# Reading a minibinder interface on a GNAT family acetyltransferase

The surface this binder covers combines a loop near the target's N-terminus, a helix and the loop after it, and a neighboring patch that includes strand residues. The target is an N-acetylglutamate synthase-like GNAT family acetyltransferase from Priestia. The binder is a 94-residue minibinder that initially meets it mostly through helix 2.

Target sequence: MKEITSIRIDPAIKRLLSYATSEEKIDEEYNKYICSPNRKLYSGGVNGKIISCIGVEILNSRDGVIKHIAVLPKERGSGMGSSMIRFICKEYNLNSISAETDKDAVLFYDNFGFRITSLGEKYPGVERFLCELDLK

Starting binder: GLGILSNILLNKITDEDLEEEGISEEELERFEAVWVLLVNVNFKQMFGTPEEHEEALREAMAAFKKNREVVRKILKRLSPKMWEKLVKAYEASQ

The two are predicted to dock like this:
């Protein structure tokens, strides 16, 4: 796992973020990681190739909020997402970690052991879920 | 403090800008290293012990001193106000 601190966004990271947020928001979200002391972005790789990323916000209570998590399509199902979450929880000694996600990703969090709560439809046809994991 | 430079950095430094301003990749890497240390001061203020915060501040100010001209060259272009704040913070720490 490597912390991403470069002022100019790597195309591989931009591609990964495109799986986790809308294209028009990528530059703004990346800037938040580079400029905000409580936001951290990490990449995961194999043989020097970037294949995954995780972005977190750390609240003053040492509760983490996953803002972005992505794995390249051909690398999905390899346990990389789970490995990144475990790394972040340990690196920052978190008391809890949470995520808000969609129907496509909620099973990943459920299988990991997160407590799942439906938030209903934030937009027509788009159900959102709060995923929470207590660590202490 | 030396808080957030939100939205300034990504939209203000392109490969074309680097060439036009005569900023080498080595100079950009030196700036980025100082920037990471400056952000870490605020991180340690929020989440560290007072001793960790003081150590982070000493490290960031030492790195700034060593790379002052590179930081001035890049940061003054991006945000003259942030450059002034950094210089004032450095002078107050001496």
């Amino acid at each position: 796992m490597k912390e991403i601190t470069s002022i100019r966004i790597d195309p591989a990271i931009k591609r990964l973020l495109s799986y986790a947020t809308s294209e028009e928001k990528i530059d703004e979200e990346y800037n938040k990681y580079i400029c905000s002391p409580n936001r951290k972005l990490y990449s995961g790789g194999v043989n020097g190739k970037i294949i995954s990323c995780i972005g977190v916000e750390i609240l003053n209570s040492r509760d983490g909020v996953i803002k972005h998590i992505a794995v390249l399509p051909k690398e999905r199902g390899s346990g990389m997402g789970s490995s990144m979450i475990r790394f972040i929880c340990k690196e920052y000694n978190l008391n809890s970690i949470s995520a808000e996600t969609d129907k496509d990703a909620v099973l990943f969090y459920d299988n990991f052991g997160f407590r799942i709560t439906s938030l209903g439809e934030k937009y027509p046809g788009v159900e959102r879920f709060l995923c929470e994991l207590d660590l202490k | 403090g030396l808080g957030i430079l939100s939205n300034i950095l990504l939209n203000k430094i392109t490969d074309e800008d680097l060439e036009e301003e005569g900023i080498s990749e080595e100079e950009l890497e030196r700036f980025e290293a100082v920037w990471v240390l400056l952000v870490n001061v605020n991180f340690k203020q929020m989440f560290g012990t007072p001793e960790e915060h003081e150590e982070a501040l000493r490290e960031a100010m030492a790195a700034f001193k060593k790379n002052r001209e590179v930081v001035r060259k890049i940061l003054k272009r991006l945000s003259p106000k942030m450059w002034e704040k950094l210089v004032k913070a450095y002078e107050a720490s001496q």

All structures and binding effects here are predicted by computer rather than measured in a laboratory. Each mutant is made from, and compared with, the best design so far, called the incumbent. Mutations always refer to the binder.

## 1. L5V/E32F

Q: What does L5V/E32F do to the starting design?

A: It is predicted to diminish binding greatly, so the start remains the incumbent. Binder loop residue L5 only grazes target C35, whereas E32 in helix 2 lies against target S6 and I7 and hydrogen-bonds to the I7 backbone. Phenylalanine's side chain cannot make that bond, a plausible cause, but the mutant has no reliable placement and neither mutation is tested alone.

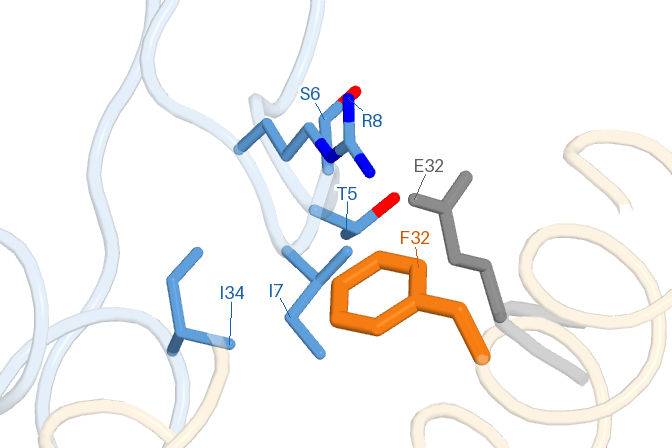
E32F near target S6, I7 and R8, with the old side chain gray, the new one orange and target residues blue. In every panel, a dashed line is a polar contact in that particular model; the text counts only contacts that most of the models share.

## 2. D15L

Q: How does D15L, in helix 1, fare?

A: Predicted affinity is far lower, and the mutation is dropped. Binder D15 forms a salt bridge with target R8, while the leucine mutant finds no convincing binding mode. Losing the negative charge that pairs with arginine is the likely reason.

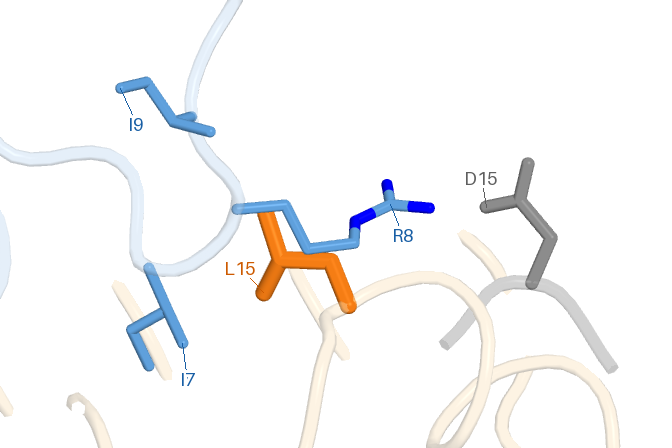
D15L overlaid on the earlier design's pose, beside target I7, R8 and I9.

## 3. V39E

Q: What follows from V39E in helix 2?

A: Computed binding goes down sharply, so valine stays. Binder V39 rests on the nonpolar ring of target P37. The mutant cannot be placed with confidence, perhaps because a longer, charged side chain is costly to bury there.

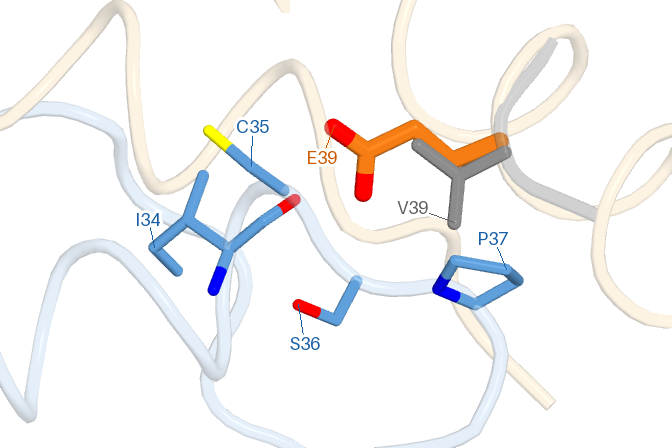
V39E superimposed on the earlier design's pose, with target I34 through P37.

## 4. E25Y/N42Y

Q: What happens when E25Y/N42Y puts two tyrosines on helix 2?

A: The pair is expected to reduce affinity and is set aside. Binder E25 forms a salt bridge with target R8, which Y25 merely brushes. Binder Y42 meets target P37 as N42 does, and binder I13 gains a backbone hydrogen bond to target R8. The lost charge pair may outweigh that gain, though either tyrosine could contribute.

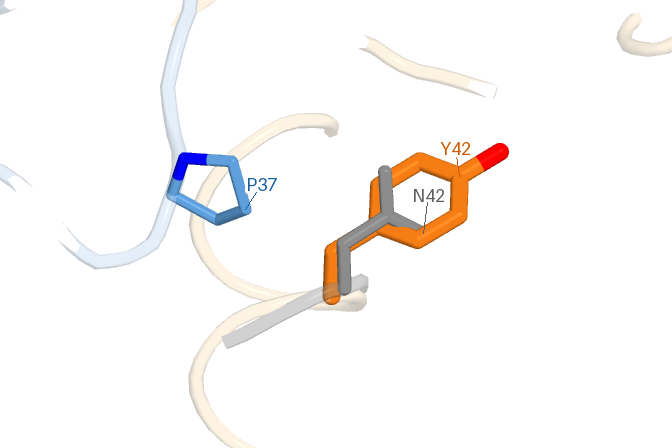
N42Y beside target P37.

## 5. F31I/V36Y

Q: How does the complex respond to F31I/V36Y in helix 2?

A: These mutations are predicted to destabilize it severely, and neither is kept. In the incumbent, F31 covers target I7 and V36 touches target T5; the mutant yields no dependable arrangement. Shrinking the first side chain may leave a gap, while enlarging the second may cause crowding.

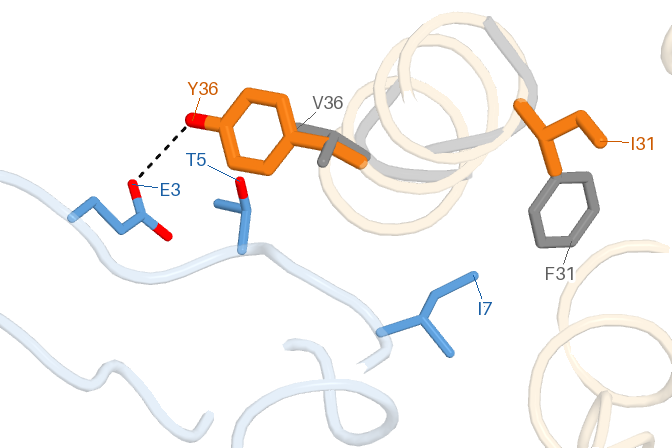
F31I/V36Y with target E3, T5 and I7.

## 6. L5D

Q: What is the effect of L5D in the binder's N-terminal loop?

A: It is predicted to boost binding, and this mutant becomes the incumbent. Binder L5 skims target C35, while D5 has no lasting target contact. Nearby, binder I8 gains a backbone hydrogen bond to target N31, binder L9 settles against that same residue, and binder N11 hydrogen-bonds to the backbone of target D27. Binder I4 loses contact with target C35. Aspartate's preference for water may favor a loop arrangement that brings its neighbors onto the target helix.

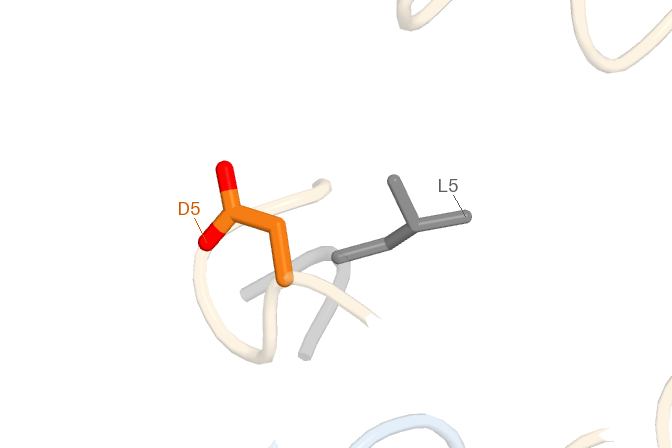
L5D with the old binder laid onto the new pose and no target residue close enough to draw.

## 7. F47Q

Q: With L5D in place, what does F47Q do?

A: A large drop in affinity is predicted, so phenylalanine remains. Binder F47, in helix 2, nestles among target N38, I58, L59, N60 and R62, with a backbone hydrogen bond to R62. The mutant has no trustworthy placement. Polar, flexible glutamine probably cannot replace the ring's broad nonpolar face.

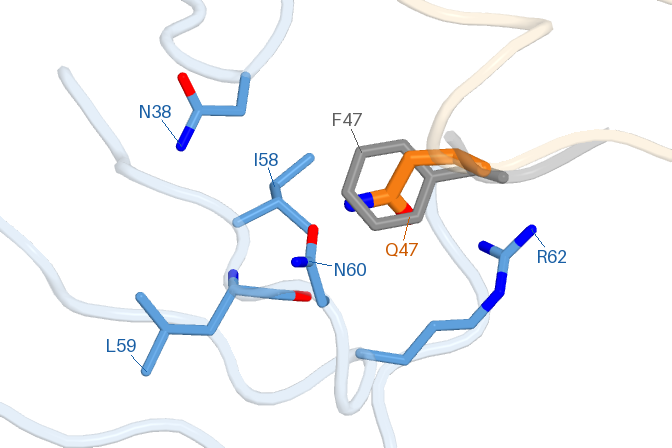
F47Q laid onto the earlier design's pose, among target N38, I58, L59, N60 and R62.

## 8. G3I

Q: Where does the loop mutation G3I take binding?

A: Computed binding goes down, and glycine is retained. Neither side of the swap touches the target steadily. Binder I8 gains contact with target C35, but binder L9, L28 and F43 lose theirs with target N31, R8 and P37, respectively. The effect looks indirect, possibly because branched isoleucine restricts the loop's shape.

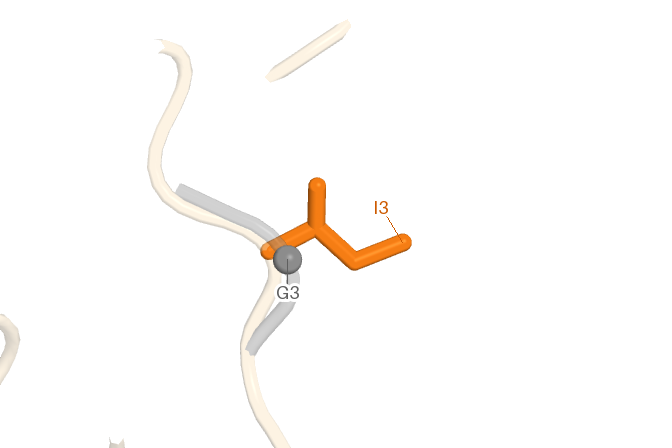
G3I, with no target residue near enough to be shown.

## 9. F43D

Q: What comes of F43D in helix 2?

A: It is expected to reduce affinity greatly, leaving the incumbent unchanged. Binder F43 sits against target P37, K40 and Y92, whose rings and hydrocarbon chain suit an aromatic partner. No clear binding mode emerges with aspartate, which is probably too small and polar for this patch.

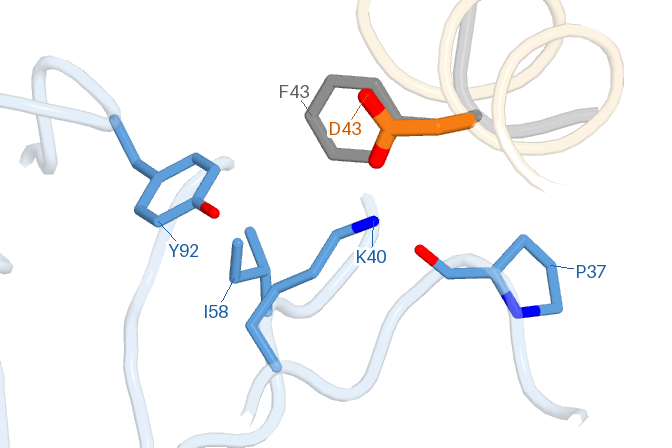
F43D overlaid on the earlier design's pose, with target P37, K40, I58 and Y92.

## 10. I13T/M46S

Q: How does I13T/M46S compare with the incumbent?

A: Its predicted affinity is much lower, and both mutations are discarded. Binder loop residue I13 lightly touches target R8, and M46 in helix 2 lies across target P37 and N38. The mutant's position is uncertain. Serine may lack methionine's reach, but an effect of threonine on the loop cannot be excluded.

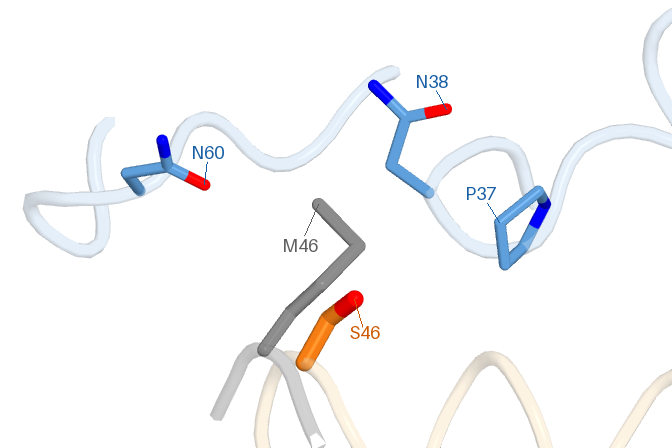
M46S near target P37, N38 and N60.

## 11. E21L/N42D

Q: What does E21L/N42D do to the complex?

A: The pair is predicted to stabilize it and joins L5D in the new incumbent. Binder position 21, in helix 1, has no persistent target contact before or after, and D42 leans on target P37 as N42 does. Binder L9, L28 and M46 lose contact with target N31, R8 and P37, respectively. The contacts do not explain the gain, and neither mutation can be credited alone.

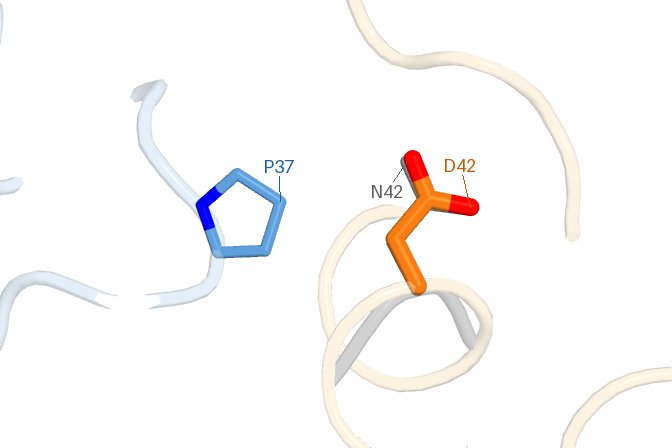
N42D next to target P37.

## 12. F31L

Q: What is the result of F31L in helix 2?

A: Computed binding falls steeply, so F31 stays. Its ring lies on target I7, whereas the leucine mutant cannot be positioned reliably. Since leucine is also hydrophobic, the ring's size or flat shape seems to matter, consistent with the earlier mutant containing F31I.

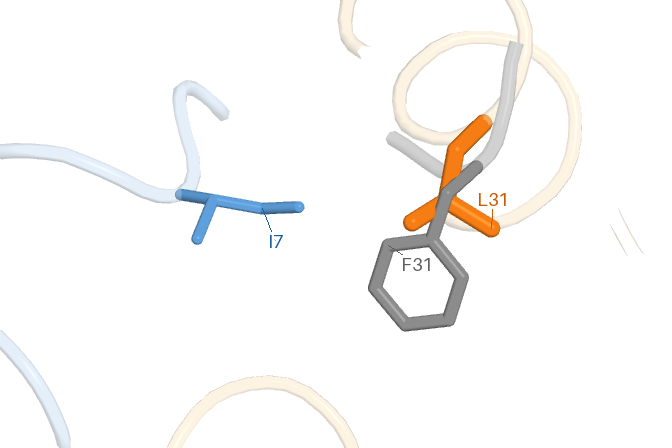
F31L beside target I7.

## 13. I8R/D15G

Q: How does I8R/D15G affect binding?

A: It is predicted to diminish binding heavily and is not carried forward. Binder loop residue I8 makes a backbone hydrogen bond to target N31, and binder D15 pairs with target R8. No credible complex emerges for the mutant. As with D15L, losing the salt bridge is a likely factor, though the added arginine or glycine's flexibility may also hurt.

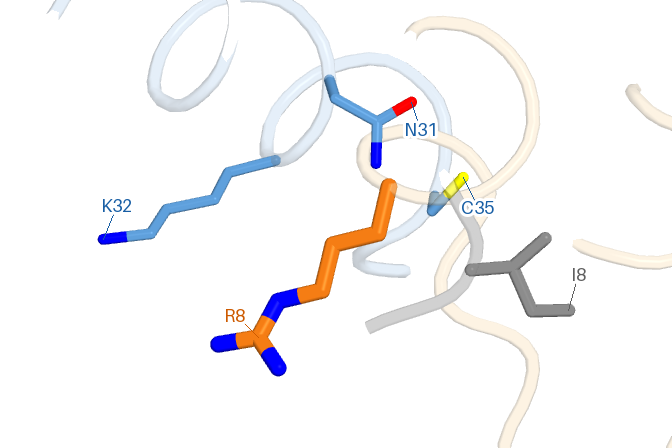
I8R superimposed on the earlier design's pose, near target N31, K32 and C35.

## 14. D5W

Q: What happens with D5W in the N-terminal loop?

A: Predicted affinity is far lower, and aspartate is kept. In this incumbent D5 only just reaches target C35, and the mutant has no well-defined placement. A bulky, largely nonpolar ring may upset the loop's arrangement, which fits aspartate also outperforming leucine here.

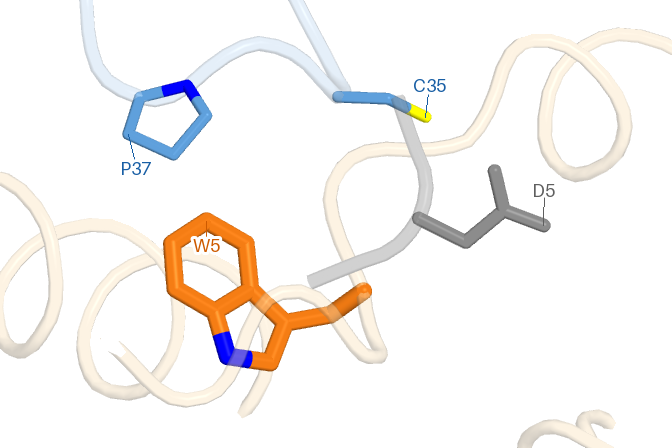
D5W laid onto the earlier design's pose, with target C35 and P37.

## 15. D42F/M46W

Q: How does helix 2 take the aromatic pair D42F/M46W?

A: The pair is expected to reduce affinity, so the incumbent stands. Binder F42 keeps the contact with target P37, but W46 trades methionine's contact with target N38 for a glancing one with N60. Binder S6, E32 and F47 also stop resting against target S36, S6 and N38, respectively. The added bulk may shift how the binder sits.

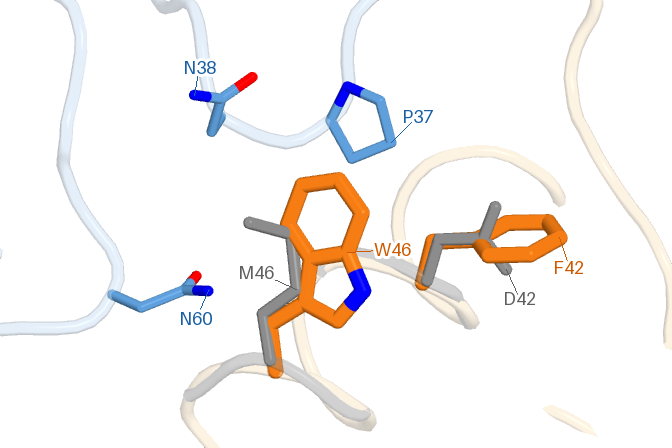
D42F/M46W with target P37, N38 and N60.

## 16. L9T/L10Y

Q: What does L9T/L10Y change in the binder's loop?

A: Computed binding goes down, and both leucines stay. Binder position 9 grazes target N31 either way. Like L10, binder Y10 contacts target I7 and C35 and makes a backbone hydrogen bond to N31. Neighboring binder N11, however, loses its close fit and backbone hydrogen bond with target N31, suggesting that one or both mutations displace the loop.

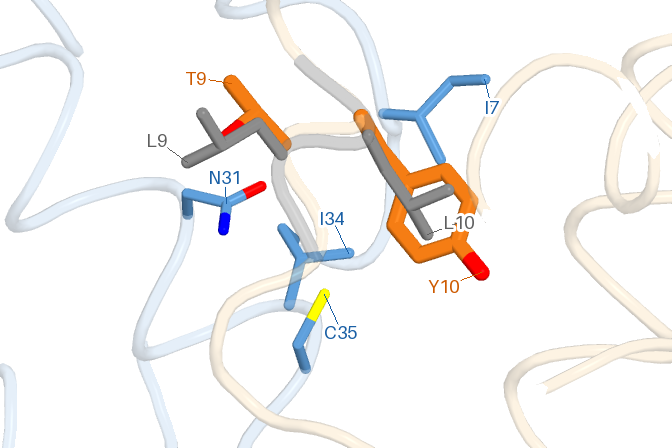
L9T/L10Y near target I7, N31, I34 and C35.

## What the predictions favor

The best design is mutant 11, carrying L5D/E21L/N42D. Its predicted binding is far better than that of the start, and its interface is modelled with confidence.

Final binder: GLGIDSNILLNKITDEDLEELGISEEELERFEAVWVLLVNVDFKQMFGTPEEHEEALREAMAAFKKNREVVRKILKRLSPKMWEKLVKAYEASQ

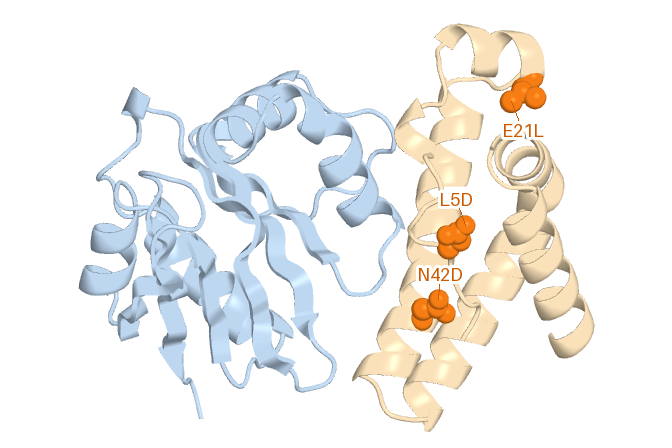
The whole final complex, with the target pale blue, the binder pale orange and side chains that differ from the start as orange spheres.

The predictions favor phenylalanines along binder helix 2: F31 on target I7, F43 against target K40 and Y92, and F47 in the patch around target I58. A small nonpolar residue, binder V39, suits target P37. Acidic binder D15 and E25 pair with target R8, with the clearer evidence for D15. Binder E32 and W35 hydrogen-bond to the target backbone, although W35 is never varied.

In the binder's loop, the predictions favor glycine at 3 and aspartate at 5, with I8, L10 and N11 making backbone hydrogen bonds to target N31. Support for binder L21, V36, D42 and M46 comes only from paired mutations. The changes to avoid are removing the interface phenylalanines, neutralizing the acids facing target R8, placing negative charge at binder 39 or 43, and adding hydrophobic bulk at binder 3 or 5 or, less certainly, aromatic rings at 36, 42 and 46.